# Shaping a helical minibinder against a STAS/SEC14 domain protein

The starting design is a 94-residue minibinder that lays three helices against a STAS/SEC14 domain-containing protein from an Anaerolineales bacterium.

Target sequence: MKLIEGRNGYLYVEYSEPYQFNNLVDMMNEVLVVCETESYQKFLVNISNMTGKVAPMERFELAVKGASLFLYKGKYAVVYRKEEINRFAETVSVNRGLNARIFSDMDEAMKWLGVNKEQ

Starting design: RRRRRRRRRRRRRRGRKLTEEEEEEIARASRRLVPRLLLYSPATTEKILSRVRQIAEEEGELTEAEVLAEVDKFLKEAEAASGSSAALRRRRQQ

Computed backbone of the complex, before any changes:
Amino acid sequence: MKLIEGRNGYLYVEYSEPYQFNNLVDMMNEVLVVCETESYQKFLVNISNMTGKVAPMERFELAVKGASLFLYKGKYAVVYRKEEINRFAETVSVNRGLNARIFSDMDEAMKWLGVNKEQ
Amino acid sequence: RRRRRRRRRRRRRRGRKLTEEEEEEIARASRRLVPRLLLYSPATTEKILSRVRQIAEEEGELTEAEVLAEVDKFLKEAEAASGSSAALRRRRQQ
């Protein structure tokens, strides 16, 4: 499943399919288009149900591309599976004015982002 | 080099876990390298990433540290080739 859905005060993005590099890049581009036509300052990205493994090189590439596309566009909380989170993934995703963090818990992500579950 | 051969043997053993010190070094290197990479044009950035990806495919999967080391190497080569990269501090945010 892939979902991009406006909610009260944030954009919800979900990817729950097997990992494919190009599918994630396509999703980034779709989100960018939404940001150009609608005004969102907060983004909740749920990839906690994405299956498959992301090689370190691909993780670095996705992080660099994400930073390049979304620099200065808002605040991002990314929810990922705990066993797939490491310092490399976190550090490459949070750089240079990109206000983003990685979480393994949806409630923590929403709290940090300053949004409510019912929204 | 000699370190690469030993690193390959250690990669097979290290496929298990990184120490906290190793993770901190990786984090430090990432914080240093990613901003430098993003100062270059998208075309230059893609050239560097494409070359590192080719190495990763040729040598099998690279570890996090190996990805960062290769990116650093190509950043230094790109800086030397351009001749003016040291002066390219157009939009430094601090």

The binder's V34, L37, L49, V67, L68 and V71 gather around the target's F60. Its V52 and A56 rest on the target's M57, and its R53 forms a salt bridge with the target's E61. Helix 1 also reaches the target's R87, F88, T91 and R96.

The structures here are computed, not measured, so every effect on binding should be read as a prediction. Each candidate is made from, and compared with, the best design so far, called the baseline.

## 1. A56D and R91K

The binder's A56, in helix 2, packs on the target's M57, while its R91, in helix 4, has no lasting contact. With A56D and R91K built in, the target is predicted to find a tighter partner, and both mutations enter the baseline. D56 still rests on M57 and K91 stays clear of the target, so the contacts do not explain the gain.

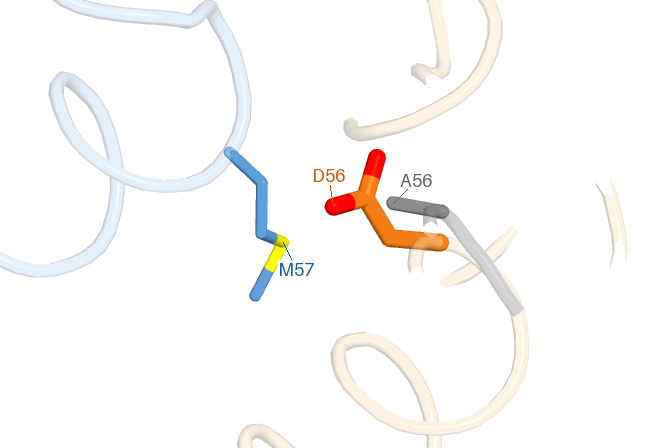
A56D beside the target's M57, with the old side chain gray, the new one orange and target residues blue. In every panel, a dashed line is a polar contact in that particular model; the discussion ignores those that don't recur across predictions.

## 2. E64R and V71I

In binder helix 3, E64 packs on the target's P56 and F88 and hydrogen-bonds to its N86, and V71 touches its F60. The E64R/V71I variant is predicted to engage the target less strongly than the baseline and is set aside. R64 keeps P56 and forms a salt bridge with the target's E90, and I71 keeps F60, but the binder shifts and loses packing on F88. The new charge pair may not repay that rearrangement.

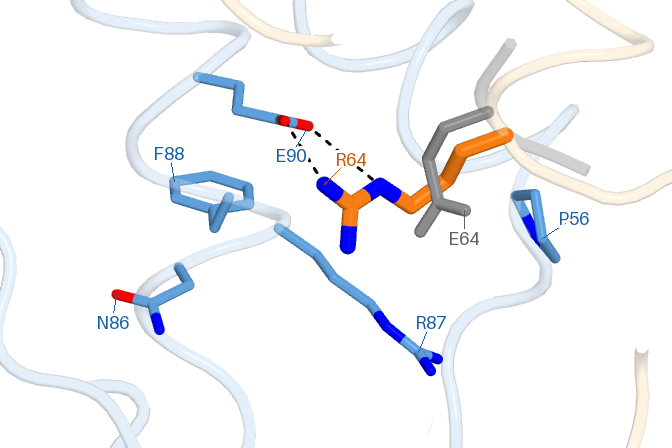
E64R with the target's P56, N86, R87, F88 and E90.

## 3. P35Y and V52L

The binder's P35, in helix 1, grazes the target's N95, and its V52, in helix 2, packs on the target's M57. With P35Y and V52L, predicted affinity falls steeply, and the baseline stands. Y35 only grazes N95, while L52 reaches the target's F60 as well as M57. The binder moves and its D56 leaves M57, suggesting that leucine crowds this spot, although tyrosine may share the blame.

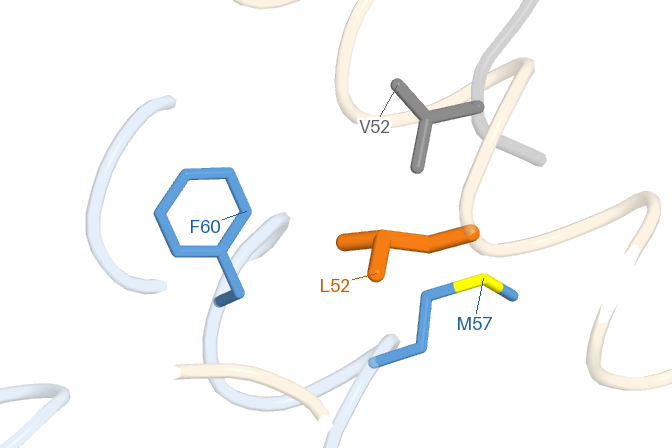
V52L with the target's M57 and F60.

## 4. R53K and D56E

In binder helix 2, R53 pairs with the target's E61 and D56 rests on its M57. According to the model, R53K with D56E likely weakens binding greatly, and neither is kept. No reliable bound arrangement emerges. Both mutations preserve charge, so the reach and shape of one or both side chains probably matter.

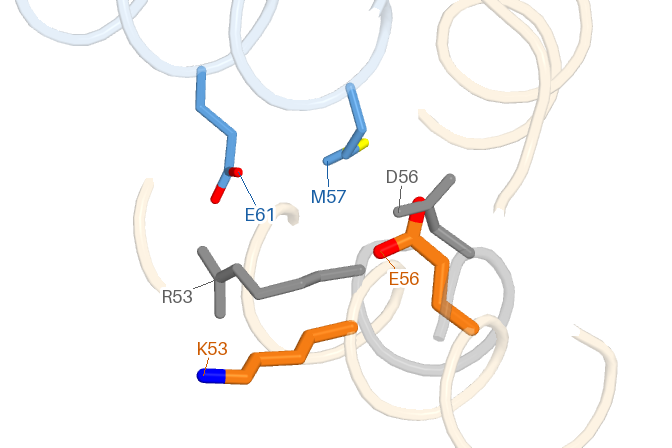
R53K and D56E laid onto the earlier design's pose, with the target's M57 and E61.

## 5. I26T and L38F

In binder helix 1, I26 packs on the target's F88 and L38 on its R96. The I26T/L38F variant is predicted to be about as good a binder as the baseline, which stays. T26 still meets F88, and F38 adds the target's V64, while the binder's V34 leaves the target's F60. The gain and loss in packing may cancel.

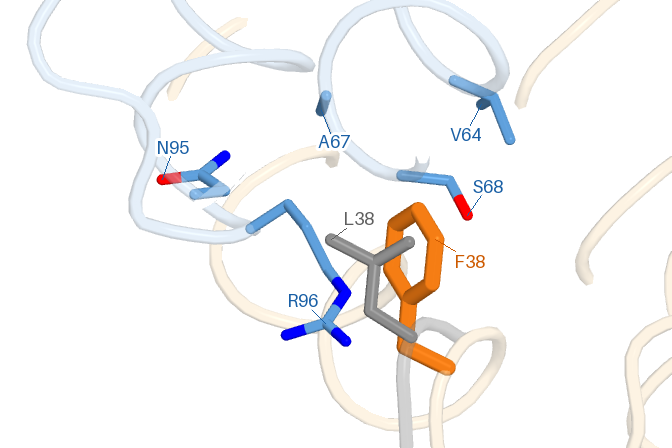
L38F with the target's V64, A67, S68, N95 and R96.

## 6. S30D and V71T

The binder's S30, in helix 1, brushes the target's F88, T91, V92 and N95, and its V71 packs on the target's F60. Given S30D and V71T, the target is expected to find an essentially unchanged partner, so neither is adopted. T71, shaped much like valine, keeps F60. D30 touches F60 too, and both it and the binder's E64 form salt bridges with the target's R59. Lost contacts with the target's N86, V92 and N95 may offset these gains.

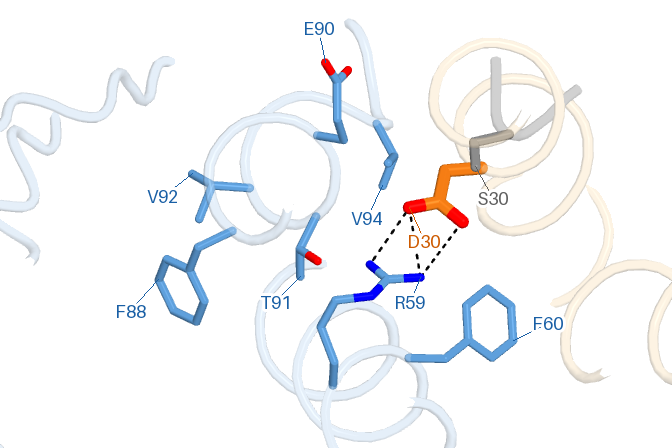
S30D with the target's R59, F60, F88, E90, T91, V92 and V94.

## 7. V67Y and R90K

The binder's V67, in helix 3, nestles among the target's P56, M57, F60 and F88, whereas its R90, in helix 4, makes no steady contact. In the prediction, the V67Y/R90K variant engages far less strongly and is discarded. K90 remains uninvolved. Y67 keeps only M57 of the old partners and hydrogen-bonds to the target's E61 as the binder repositions. Tyrosine is probably too large for the nonpolar hollow that valine fills.

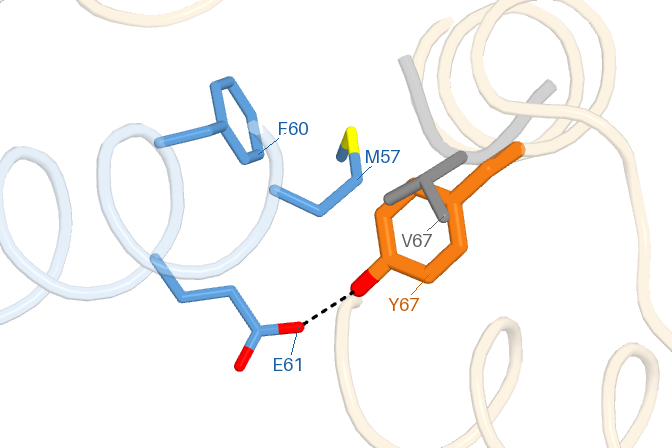
V67Y, with the old binder laid onto the new pose, beside the target's M57, F60 and E61.

## 8. A27I and D56H

The binder's A27, in helix 1, packs on the target's T91, and its D56 on the target's M57. A27I with D56H sends predicted affinity sharply down, leaving the baseline in place. The model finds no convincing way to dock this candidate. Both side chains grow at points of contact, so either could obstruct the fit.

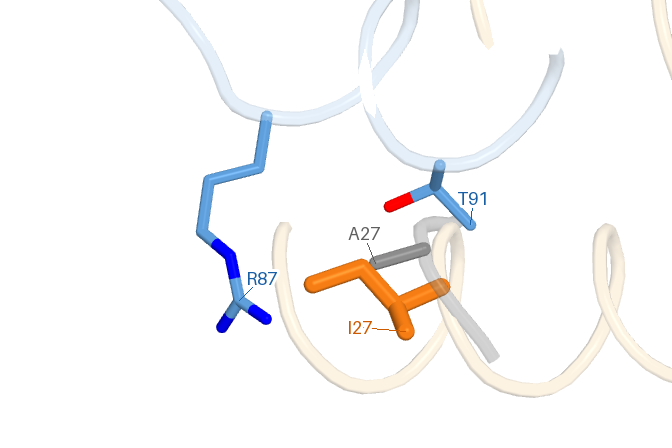
A27I with the target's R87 and T91.

## 9. E23R and V52A

The binder's E23, in helix 1, lightly touches the target's N86 and R87, and its V52 packs on the target's M57. The model indicates that E23R with V52A greatly diminishes binding, and both are dropped. R23 only skims the target's I85, and A52 still meets M57. Alanine probably covers the methionine less well, and the reversed charge may be unwelcome near R87.

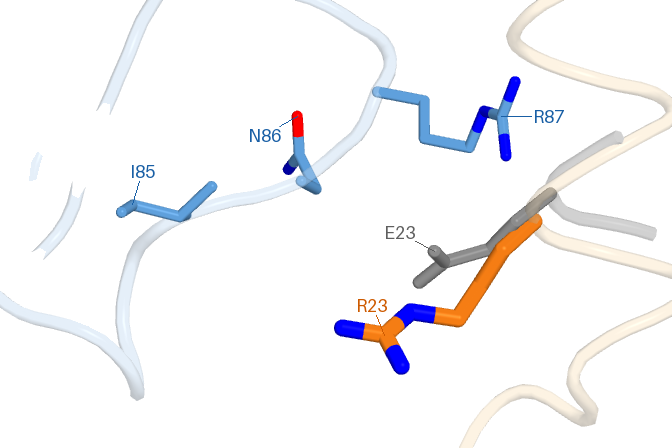
E23R with the target's I85, N86 and R87.

## 10. L39G and E61N

The binder's L39, in helix 1, has no steady target contact, and its loop residue E61 lies against the target's A55 and P56. The L39G/E61N variant is predicted to bind about as well as the baseline, which is retained. Neither new residue holds on to the target, suggesting that this loop contact contributes little.

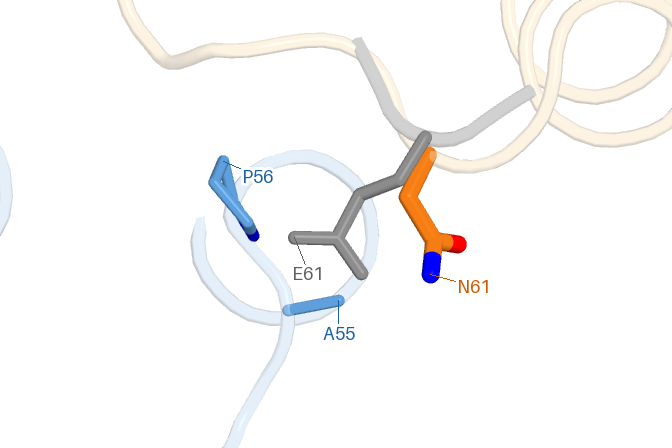
The binder's E61N with the target's A55 and P56.

## 11. P35S and E64M

The binder's P35 grazes the target's N95, and its E64 meets the target's P56, F88 and N86. Engineering in P35S and E64M is predicted to give the target a tighter partner, and this candidate becomes the baseline. S35 makes no steady contact, while M64 packs on the target's P56 and F60. The binder settles differently: its L33 gains F60 and its L38 gains the target's A67 and S68, while its I26 leaves F88 and its V34 leaves V92 and N95.

Methionine plausibly suits this nonpolar patch better than a charged side chain, and removing proline may regularize helix 1. The two effects cannot be separated here.

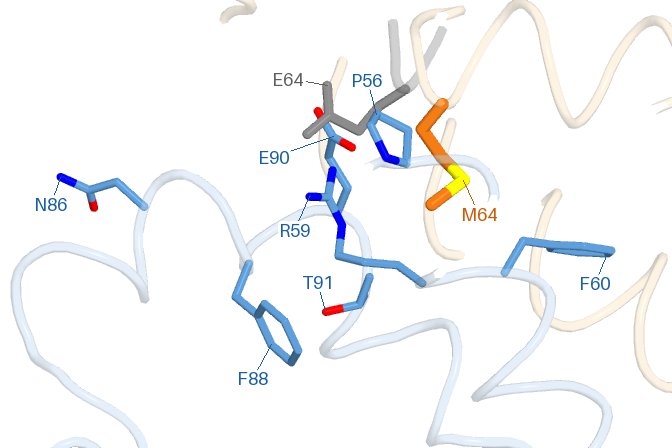
E64M with the target's P56, R59, F60, N86, F88, E90 and T91.

## 12. V34H and L49A

The binder's V34, in helix 1, packs on the target's F60 and V64, and its L49, in helix 2, also meets F60. The V34H/L49A variant is computed to engage far less strongly and is not kept. H34 trades F60 for the target's A63, A49 only brushes M57 and F60, and the binder shifts, pulling its L33 and L38 away. Stripping nonpolar cover from F60 is the likely cost.

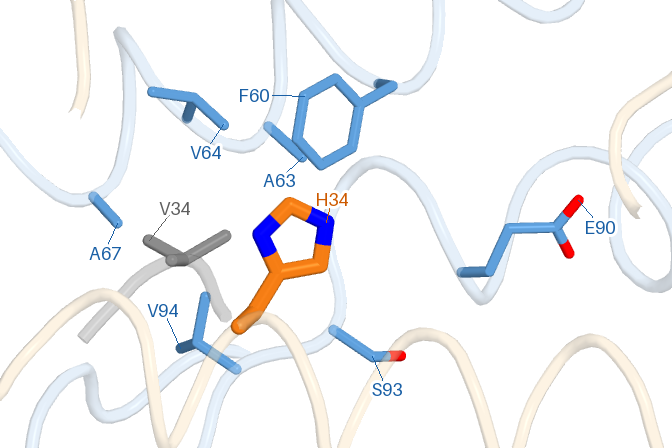
V34H with the target's F60, A63, V64, A67, E90, S93 and V94.

## 13. S30A and M64F

The binder's S30 now touches the target's V94, and its M64 lies on the target's P56 and F60. With S30A and M64F, predicted affinity is roughly flat, so the baseline stays. A30 just grazes F60, while F64 keeps methionine's partners and adds the target's R59 and F88. Position 64 seems to accept either large nonpolar residue, with no evident net benefit from the ring.

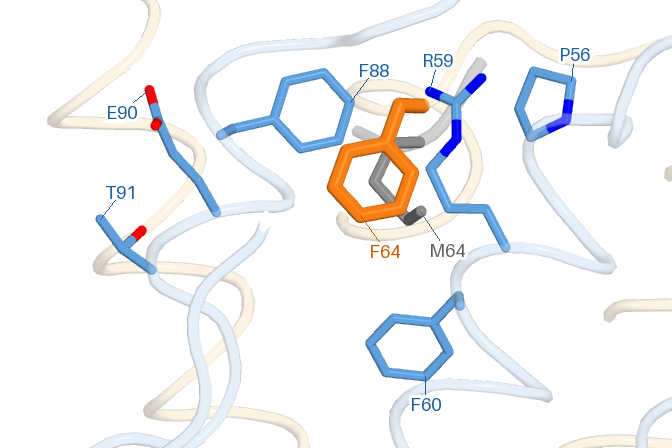
M64F with the target's P56, R59, F60, F88, E90 and T91.

## 14. D56Q and T63A

The binder's D56 rests on the target's M57, and its loop residue T63 skims the target's P56. By the model's account, D56Q with T63A likely weakens binding severely, and the pair is rejected. Neither new residue keeps a steady contact, and the binder shifts. Glutamate, histidine and glutamine at 56 have each accompanied large predicted losses, hinting that a short side chain fits best, though none was tried alone. Losing threonine could also remove a cap that steadies helix 3.

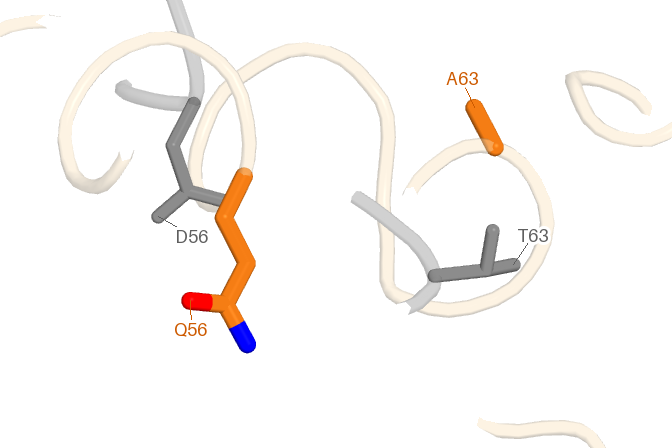
D56Q and T63A, with the old binder laid onto the new pose and no target residue close enough to be drawn.

## 15. A27I and S35A

In binder helix 1, A27 now only brushes the target's E90 and V94, and S35 has no lasting contact. The A27I/S35A variant is predicted to be a better binder and becomes the baseline. I27 merely grazes E90 and A35 makes no steady contact, so the contacts offer no explanation, although alanine may stabilize the helix. A27I also appeared in candidate 8, whose predicted loss may therefore reflect D56H or the earlier pose.

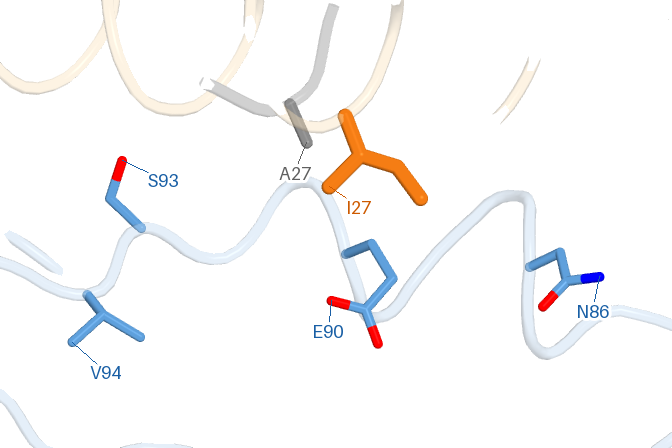
A27I with the target's N86, E90, S93 and V94.

## 16. L37I and L38T

In binder helix 1, L37 packs on the target's F60 and L38 on its A67 and S68. If L37I and L38T are introduced, the target is expected to find much the same partner, and the baseline holds. I37 moves to the target's V64, T38 makes only glancing contact, and the binder's V34 picks up the target's A63. This end of the helix appears able to redistribute its packing at little cost.

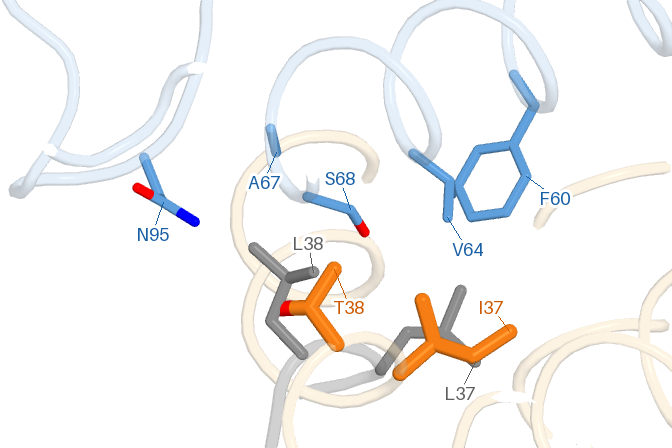
L37I and L38T with the target's F60, V64, A67, S68 and N95.

## 17. R31A and L68Y

The binder's R31, in helix 1, now forms a salt bridge with the target's E90, and its L68, in helix 3, packs on the target's F60. The R31A/L68Y variant is predicted to engage less strongly and is set aside. Y68 retains F60, but A31 loses hold of the target. The missing salt bridge is the clearest suspect, though tyrosine may also fit less well.

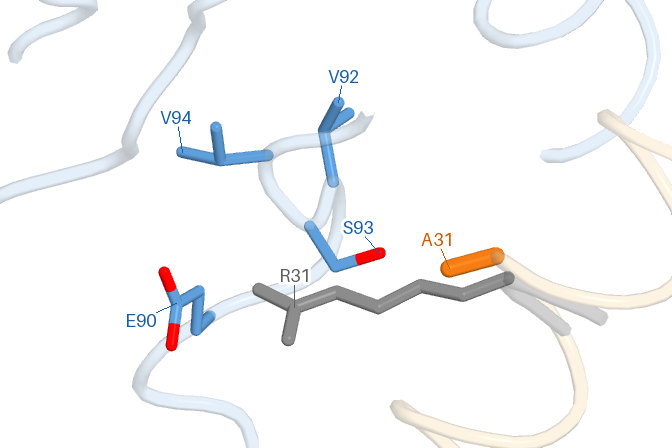
R31A with the target's E90, V92, S93 and V94.

## 18. R31I and V34F

The binder's R31 pairs with the target's E90, and its V34 sits on the target's F60 and V64. Under R31I and V34F, predicted affinity drops a long way, and neither is carried forward. I31 makes no steady contact. F34 spreads across the target's A63, V64, A67 and V94, but both it and the binder's L33 leave F60. As with histidine, a ring at 34 seems to displace useful packing, here probably compounding the loss of the salt bridge.

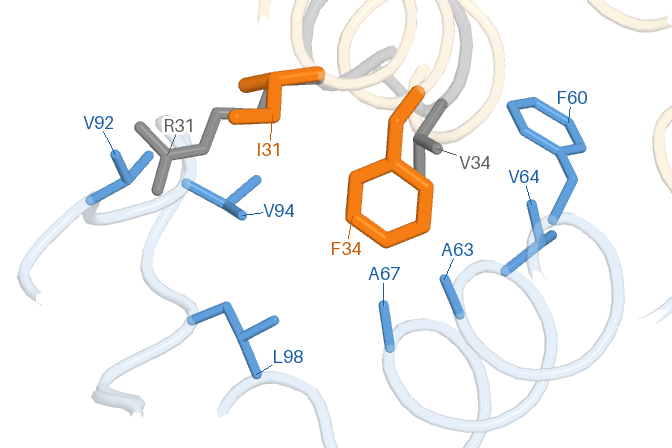
V34F and R31I with the target's F60, A63, V64, A67, V92, V94 and L98.

## 19. R31H and V52L

The binder's R31 is bridged to the target's E90, and its V52 lies on the target's M57. From what the model says, R31H with V52L likely diminishes binding greatly, and the baseline is unchanged. H31, shorter and mostly neutral, only brushes the target's S93, V94 and N95. L52 again reaches the target's F60, while the binder's L33 loses it. A broken charge pair and crowding at 52 may both contribute.

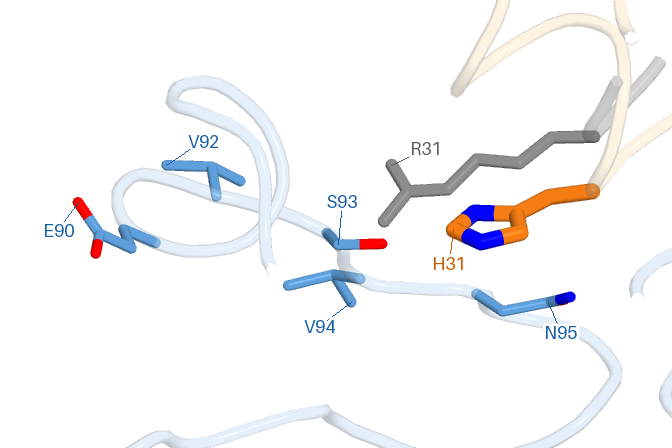
R31H with the target's E90, V92, S93, V94 and N95.

## The best design and what the target asks of a binder

Candidate 15 is the best overall, carrying A27I, P35A, A56D, E64M and R91K relative to the start. Its predicted binding is far better than the starting design's, and its interface is modelled with confidence.

Final design: RRRRRRRRRRRRRRGRKLTEEEEEEIIRASRRLVARLLLYSPATTEKILSRVRQIDEEEGELTMAEVLAEVDKFLKEAEAASGSSAALRRKRQQ

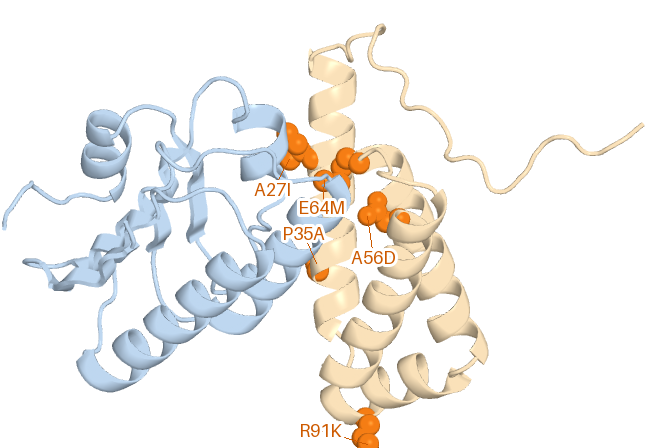
The whole final complex, with the target pale blue, the binder pale orange and the side chains that differ from the start as orange spheres.

The predictions favor closely fitted nonpolar cover over the target's P56, M57, F60 and V64. The binder's L33, V34, L37, L49, V67, L68 and V71 surround F60, and its V52 meets M57. Valine is preferred at binder positions 34, 52 and 67, leucine at 49, and methionine or phenylalanine at 64. Around this core, the predictions favor the binder's R31 and R53 opposite the target's E90 and E61, a short residue such as aspartate at 56, and a small replacement for proline at 35. Binder positions 30, 37, 38 and 61 appear more forgiving.

The changes to avoid, on these predictions, are rings at binder positions 34 and 67, a larger or smaller residue at 52, alanine at 49, anything longer than aspartate at 56, and loss of either arginine. Because the mutations came in pairs, each of these preferences remains an inference.